Interviewer: The target is ribosome-binding factor A from Candidatus Tremblaya phenacola, with the sequence: MSFEHIKNPLSYKRSISRLKYELLNILSNTEELRDNIITTQNLVLTKDRKRLIVSFSSLFGNINKVARMLSSYSKTICRILYARVNLKGFPRLTFIPVSKS

The starting minibinder is: NKFIDKIEKLRKKELKKFIKKAKEYDDEAAKLYVKIADRASKAFKRKLRKNEGGSEEELEEIFIEFIDFLVETAEFLIEIAEDLKEEEEEEQ

Backbone model:
Amino acid sequence: MSFEHIKNPLSYKRSISRLKYELLNILSNTEELRDNIITTQNLVLTKDRKRLIVSFSSLFGNINKVARMLSSYSKTICRILYARVNLKGFPRLTFIPVSKS
Amino acid sequence: NKFIDKIEKLRKKELKKFIKKAKEYDDEAAKLYVKIADRASKAFKRKLRKNEGGSEEELEEIFIEFIDFLVETAEFLIEIAEDLKEEEEEEQ
């Protein structure tokens, strides 16, 4: 599989930036996560575009509990994200906690 | 309380920086930051109340965690805004 078949490198960079914004917006507006104060640190789309790796942190919360909660909602979050960004290849979300304590 | 007033001033300062940069690209990013910062401020106030009997070191650490969270969020959103501006500059 060749990465040179990506239509436009600038379109790829723009798509990643749009994904970052929309994901943080979704996490901030998800009712099931309302008791958790979450931000993201980084977002990496794999070269095959099948996985979206999200580094996140939580203010004052149990980071491992938040990670499990995010994993349980990952399919729903991904569905909403795909609809907003129209990303081909509907990626799987993987949430990785970044602890600051 | 004076400590809470100081925190609110710092939060406003960080929000100003972000809004200034984001207005070049997307007012929605500024709105998102304000929402997240407001929720973080409420959580910070609750955390302070739960720890009102704590040492100055404990209270300072809570403050630092709060400020770090605000900075992380601002940096993430600023990077997004800068990436989008970079594309416009490449058209020269």

Designer: All the structures and changes in binding here are computed predictions, not laboratory measurements.

Interviewer: How does the binder replacement L32→A affect recognition of the target?

Designer: Predicted recognition suffers badly. L32, on the binder's second helix, nestles against the target's Y21, L24 and N25, whereas alanine only grazes N25. A lone methyl group is probably too small to cover that largely nonpolar patch. The starting design remains our baseline.

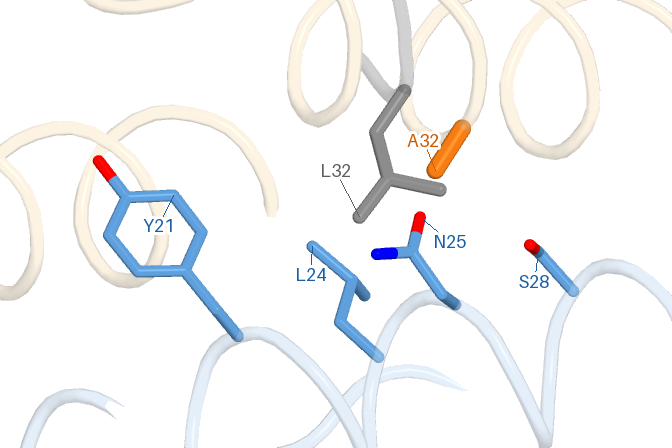
L32→A, with the old side chain in gray, the new one in orange, and target residues Y21, L24, N25 and S28 in blue. These views use one predicted model apiece and draw its polar contacts as dashes; the discussion ignores those that don't recur across predictions.

Interviewer: Does A29→L/L32→E/F69→T/L84→I bind more tightly or more loosely than the baseline?

Designer: Far more loosely, by prediction, and the variant cannot be placed reliably on the target. In the baseline, F69 on the third helix covers the target's I37, I38, T39 and L59, while A29 skims target Y21 and L84 meets target S17. Losing the ring at 69 and putting a charge at 32 are both plausible causes, but their effects cannot be separated.

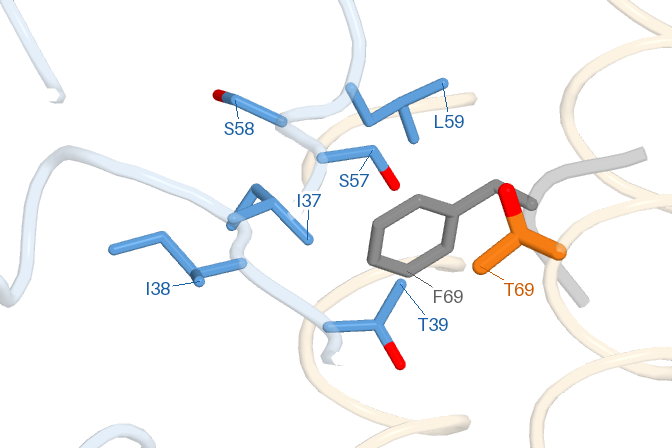
F69→T laid onto the earlier design's pose, near target residues I37, I38, T39 and L59.

Interviewer: Does I62→Y/E65→Y/D68→W/E90→M reduce affinity?

Designer: No, predicted affinity seems steady, so the baseline stays. Y62 keeps isoleucine's contact with target F60. Y65 reaches beyond F60 to the target's L59 and K100 and hydrogen-bonds to its S58 backbone. W68 newly meets target S57 and K100, while M90 finds no lasting partner. Meanwhile, binder E72 loses its hydrogen bonds to target Q41 and S57. The gains and losses may cancel, or each may matter little.

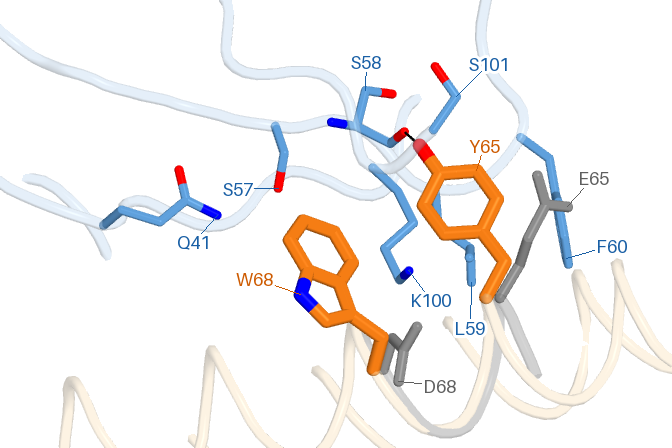
E65→Y and D68→W beside target residues S57, S58, L59, F60 and K100.

Interviewer: What would you expect from L32→A/E65→A/T73→Y/L77→I?

Designer: Expect much weaker binding, with no dependable bound arrangement to inspect. In the baseline, T73 hydrogen-bonds to target T39, L77 rests on target L24, and E65 lies against target F60. Since L32→A is very costly alone, it could account for the whole loss, and we learn little about the other replacements.

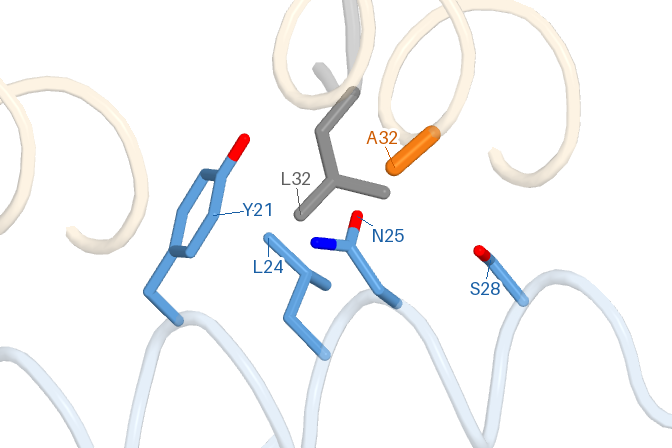
L32→A facing target residues Y21, L24, N25 and S28.

Interviewer: Does E28→V/E79→Q/E86→D/E90→N retain, exceed or fall short of the baseline's binding?

Designer: It is predicted to retain it, and is not adopted. V28 sits against target Y21, which glutamate only brushes, and the shorter D86 preserves the salt bridge to target K13. Q79 gives up a marginal contact with target K20, and position 90 stays unengaged. The charges at 28, 79 and 90 appear dispensable in this combination.

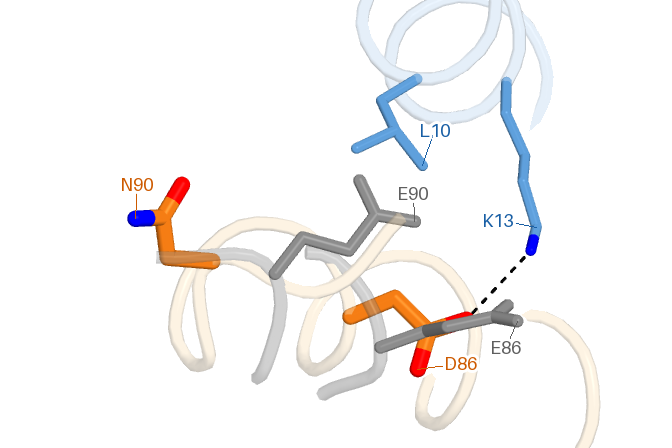
E86→D and E90→N with target residues L10 and K13.

Interviewer: What does E28→I alone do to recognition?

Designer: Modelled recognition looks essentially the same. Like valine, isoleucine turns a glancing contact from the second helix into a fuller one with target Y21. Extra nonpolar surface here apparently earns little, and the baseline keeps E28.

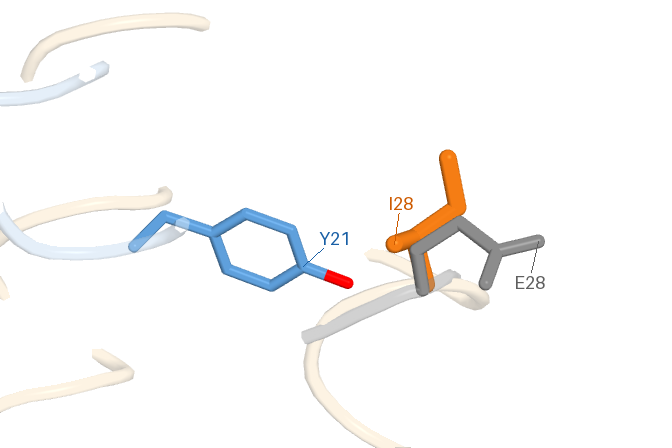
E28→I next to target residue Y21.

Interviewer: Is binding tighter or looser with E72→I?

Designer: It is predicted to be tighter, and this becomes the baseline. E72, on the third helix, lies against the target's T39 and Q41 and hydrogen-bonds to its Q41 and S57. Isoleucine keeps the packing without those bonds, and binder F69 now also reaches target S58. Burying a carboxylate means stripping away water, so I infer that the hydrogen bonds do not repay that cost.

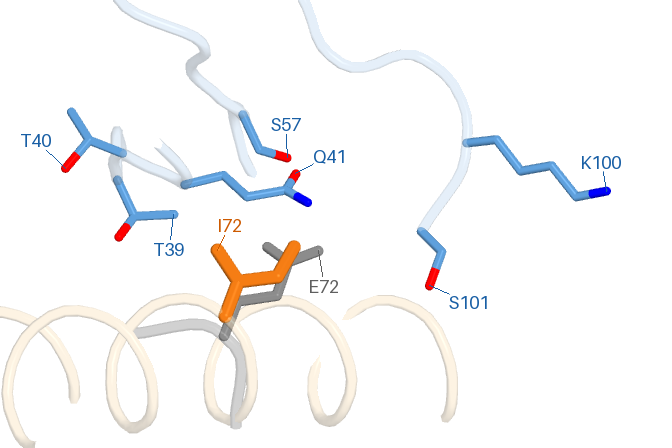
E72→I among target residues T39, T40, Q41 and S57.

Interviewer: Does R39→I/E65→I/F69→M/D83→Y lower affinity from that baseline?

Designer: Yes, computed affinity drops sharply, and no trustworthy complex emerges. The replacements remove the arginine that hydrogen-bonds to the target backbone at S28, R34 and N36, the ring at 69, and the aspartate that pairs with target K13 and bonds to target S17. With so much altered, no single replacement can take the blame.

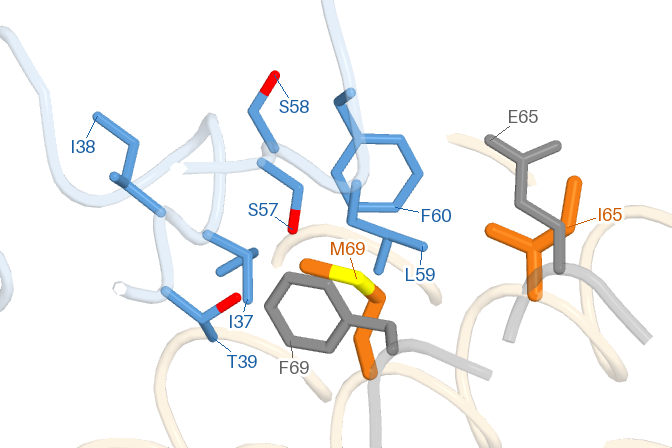
F69→M and E65→I near target residues I37, T39, L59 and F60.

Interviewer: What should I expect if D68→T is applied?

Designer: Expect roughly unchanged binding. Neither aspartate nor threonine at this third-helix position makes a lasting contact with the target. A salt bridge appears between binder E65 and target K100 without evident benefit, so D68 stays.

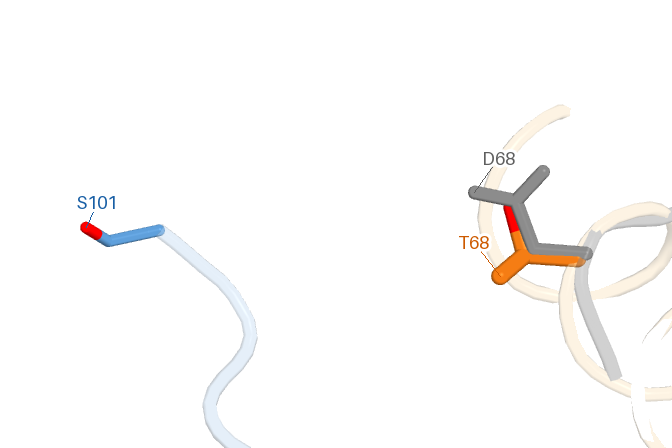
D68→T with target residue S101.

Interviewer: How does K35→Q/R39→K/F44→L/F76→W measure up to the baseline?

Designer: It matches it in predicted binding, without displacing it. Q35 keeps the hydrogen bond to target N29, and L44 still meets target F60. K39 holds the target backbone at S28 but releases R34 and N36. W76 occupies phenylalanine's site among the target's K20, L24, T40, Q41 and N42, adding hydrogen bonds to T40 and the K20 backbone. Each new side chain seems to do enough of the old one's job.

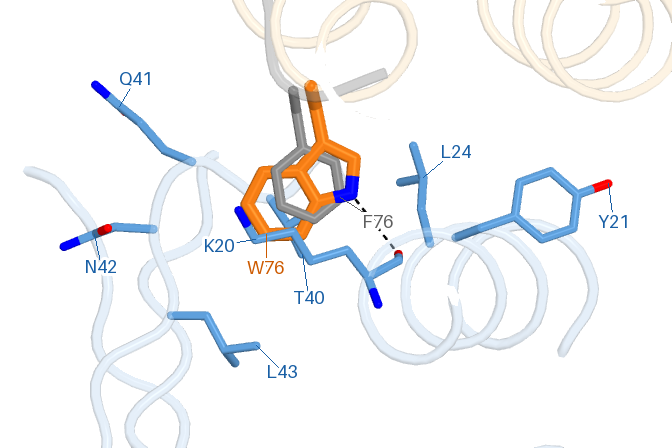
F76→W among target residues K20, L24, T40, Q41 and N42.

Interviewer: How does recognition respond to R39→I/F69→M/T73→Q/E87→Y?

Designer: It suffers greatly in the prediction. I39 touches the target but cannot supply arginine's hydrogen bonds, and M69 keeps only target T39 and L59. Q73 bonds to the target's T40 backbone in place of T39, while Y87 trades a salt bridge with target R14 for packing against R14 and L10. Binder I36 also leaves target L24. Thinner coverage around target I37 may contribute, though this round isolates nothing.

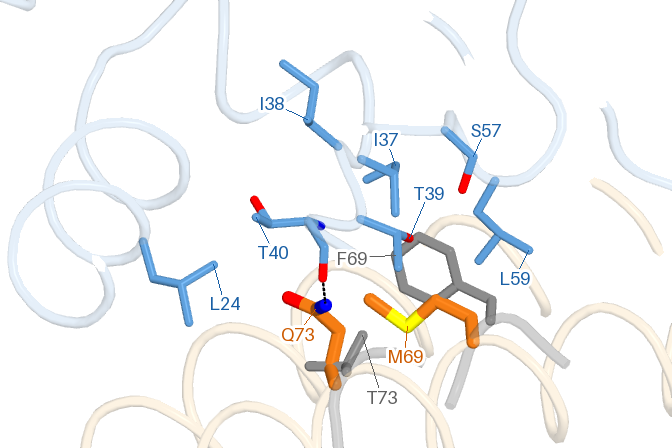
F69→M and T73→Q beside target residues I37, T39, T40 and L59.

Interviewer: Does V34→A/R39→K/A81→G/E90→A tighten or loosen binding?

Designer: Neither; it is predicted to bind about as well, and the baseline stands. Binder positions 34 and 81 have no stable target contact before or after, and A90 loses only a faint touch on target L10. K39 merely skims target S28 and I37, which suggests that arginine's bonds to the backbone are not essential.

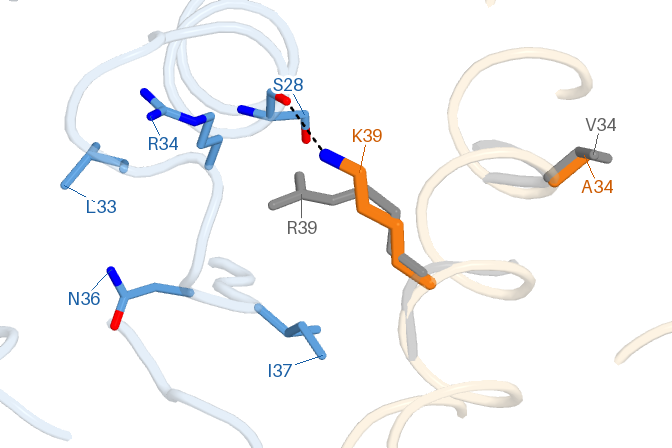
R39→K and V34→A with target residues S28, R34, N36 and I37.

Interviewer: Does affinity decrease with E65→D/F69→L/E79→H/I80→L?

Designer: Yes, predicted affinity falls a long way, and the binder shifts on the target. D65 still meets target F60, but L69 scarcely reaches target L59. H79 loses the salt bridge to target K20, and L80 gives up isoleucine's seat on target S17, K20 and Y21. The third helix seems to lose its grip in several places, and new contacts from binder Y33, I36 and A40 do not make up for it.

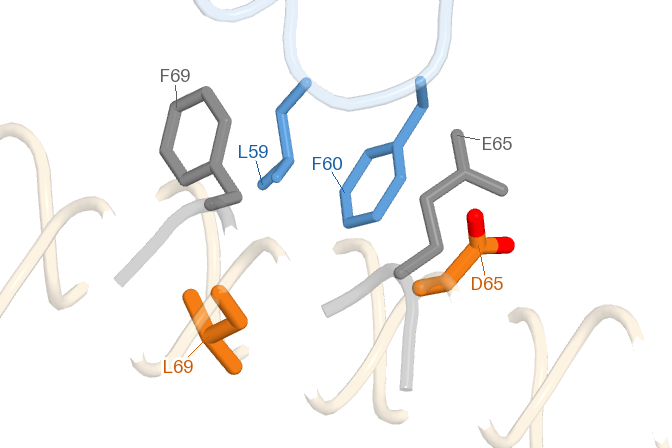
F69→L and E65→D near target residues L59 and F60, with the old binder laid onto the new pose.

Interviewer: What would you expect of I62→V?

Designer: Expect about the same binding. Valine is a carbon smaller but still rests against target F60, as isoleucine and tyrosine do. This third-helix position appears tolerant of size, and I62 is kept.

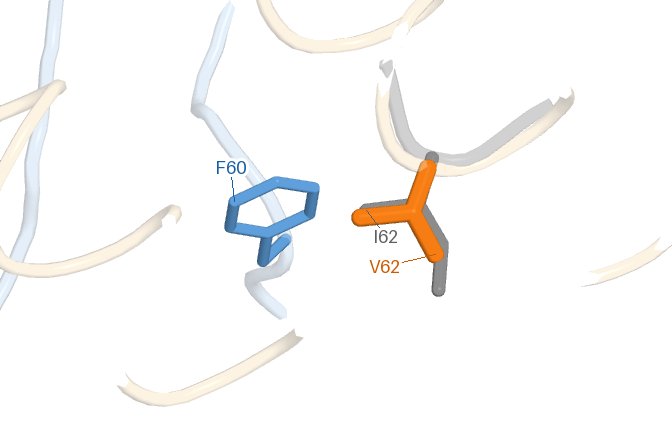
I62→V beside target residue F60.

Interviewer: Does F69→W match, beat or trail the baseline?

Designer: It trails in predicted binding. Tryptophan adds a hydrogen bond to the target's I37 backbone but loses phenylalanine's contacts with I38 and S58. Binder I72 also leaves target T39, and binder R39 loses its bonds to target R34 and N36 while approaching the positive charge of R34. The larger ring may unsettle its surroundings. Since variants with smaller residues here also fare poorly, shape probably matters more than bulk.

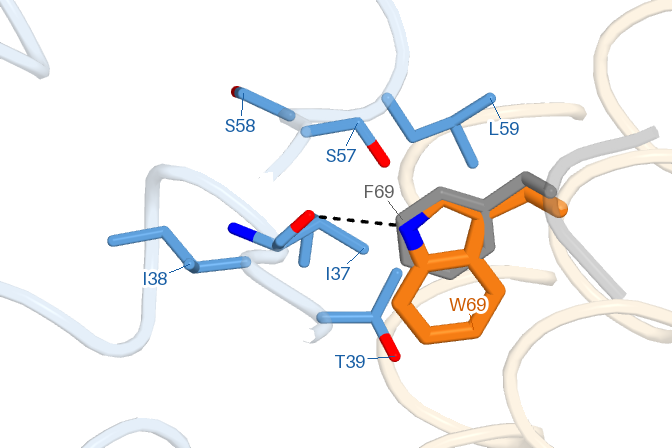
F69→W among target residues I37, I38, T39, S58 and L59.

Interviewer: What is the effect of E65→I on recognition?

Designer: Predicted recognition is essentially unchanged, so E65 stays. Isoleucine still leans on target F60 but loses glutamate's hydrogen bond to that residue's backbone. The bond seems to contribute little, and this replacement alone is unlikely to explain the loss in the earlier round that includes it.

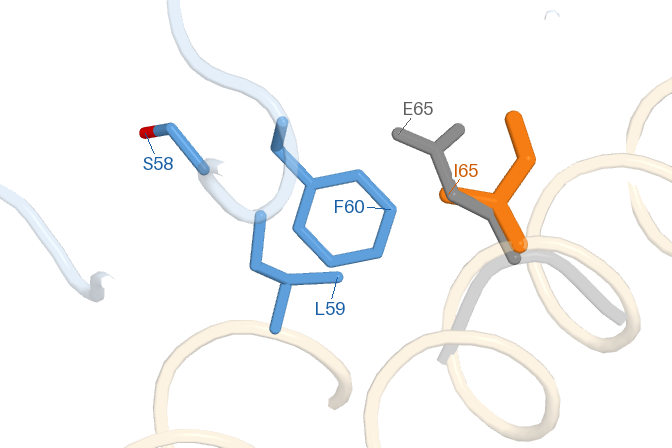
E65→I with target residues S58, L59 and F60.

Interviewer: Does A43→K/D68→E/F69→Y/D83→S hold the target more tightly or more loosely?

Designer: More loosely, as modelled. K43 gains contact with the target's I37 and a bond to its L59 backbone, and E68 remains unengaged. But Y69 loses target I38 and S58, and S83 keeps the bond to target S17 while forfeiting the K13 salt bridge. Binder R39 also moves off target R34, N36 and I37. Tyrosine's hydroxyl may fit poorly, though the lost charge pair could matter too.

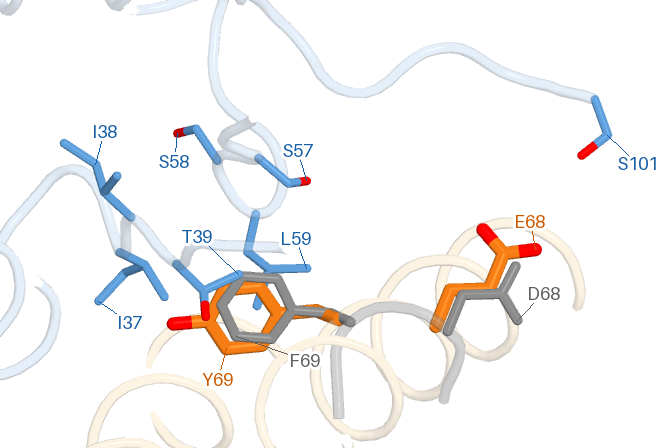
F69→Y and D68→E near target residues I37, I38, T39, S58 and L59.

Interviewer: Does R39→K/F44→L/K47→E/E87→I reduce affinity?

Designer: No, predicted affinity rises, and these replacements join the baseline. K39 keeps just the bond to the target's S28 backbone, while L44 and E47 stay against target F60. I87 exchanges a salt bridge with target R14 for packing along K13 and R14, perhaps on their hydrocarbon stems, and binder D83 loses its bond to target S17. The contacts do not clearly explain the gain, and no replacement can be credited alone.

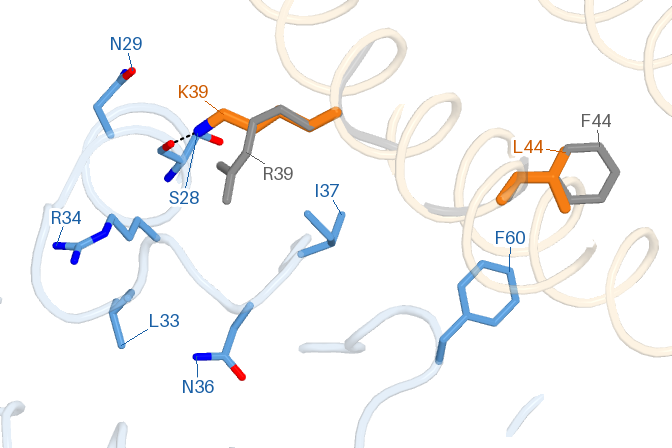
R39→K and F44→L with target residues S28, R34, N36, I37 and F60.

Interviewer: Which design comes out best overall?

Designer: The one carrying R39→K/F44→L/K47→E/E72→I/E87→I, which has a confidently modelled interface and is predicted to bind better than the start: NKFIDKIEKLRKKELKKFIKKAKEYDDEAAKLYVKIADKASKALKRELRKNEGGSEEELEEIFIEFIDFLVITAEFLIEIAEDLKEIEEEEQ

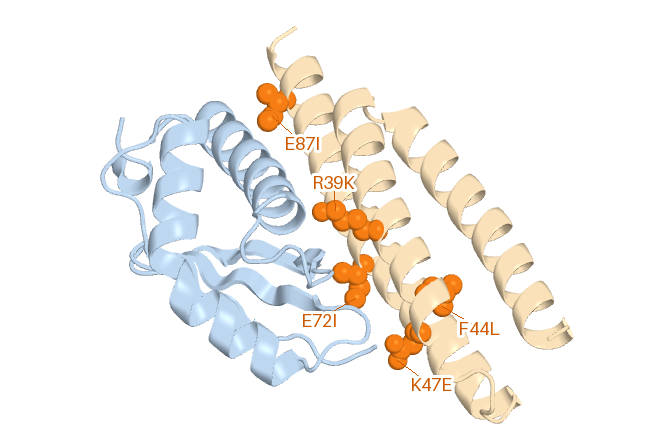
The final complex, with the target in pale blue, the binder in pale orange, and side chains that differ from the start as orange spheres.

Interviewer: What does this target want from a binder?

Designer: The predictions favor well-fitted nonpolar side chains along the binder's second and third helices. The clearest cases are leucine at 32 against target Y21, L24 and N25, phenylalanine at 69 between target I37 and L59, and isoleucine over glutamate at 72 against target T39 and Q41. Binder F76 and I80 fill the region around target K20, although neither is varied alone, and tryptophan at 76 is tolerated in combination.

Around that core, the favored design offers hydrogen bonds from K35, K39 and T73, and acidic residues opposite the target's K13, R14 and K20. Binder positions 28, 62, 65, 68 and 90 accept varied side chains, but extra contacts there bring no clear reward.

The predictions argue against cutting 32 down to alanine and against replacing F69, since every variant that alters it fares worse, even with another aromatic ring. Isoleucine at 39 and larger residues at 73 also deserve caution, though they appear only alongside other suspect replacements. In the core, a snug nonpolar fit appears to be worth more than an added hydrogen bond.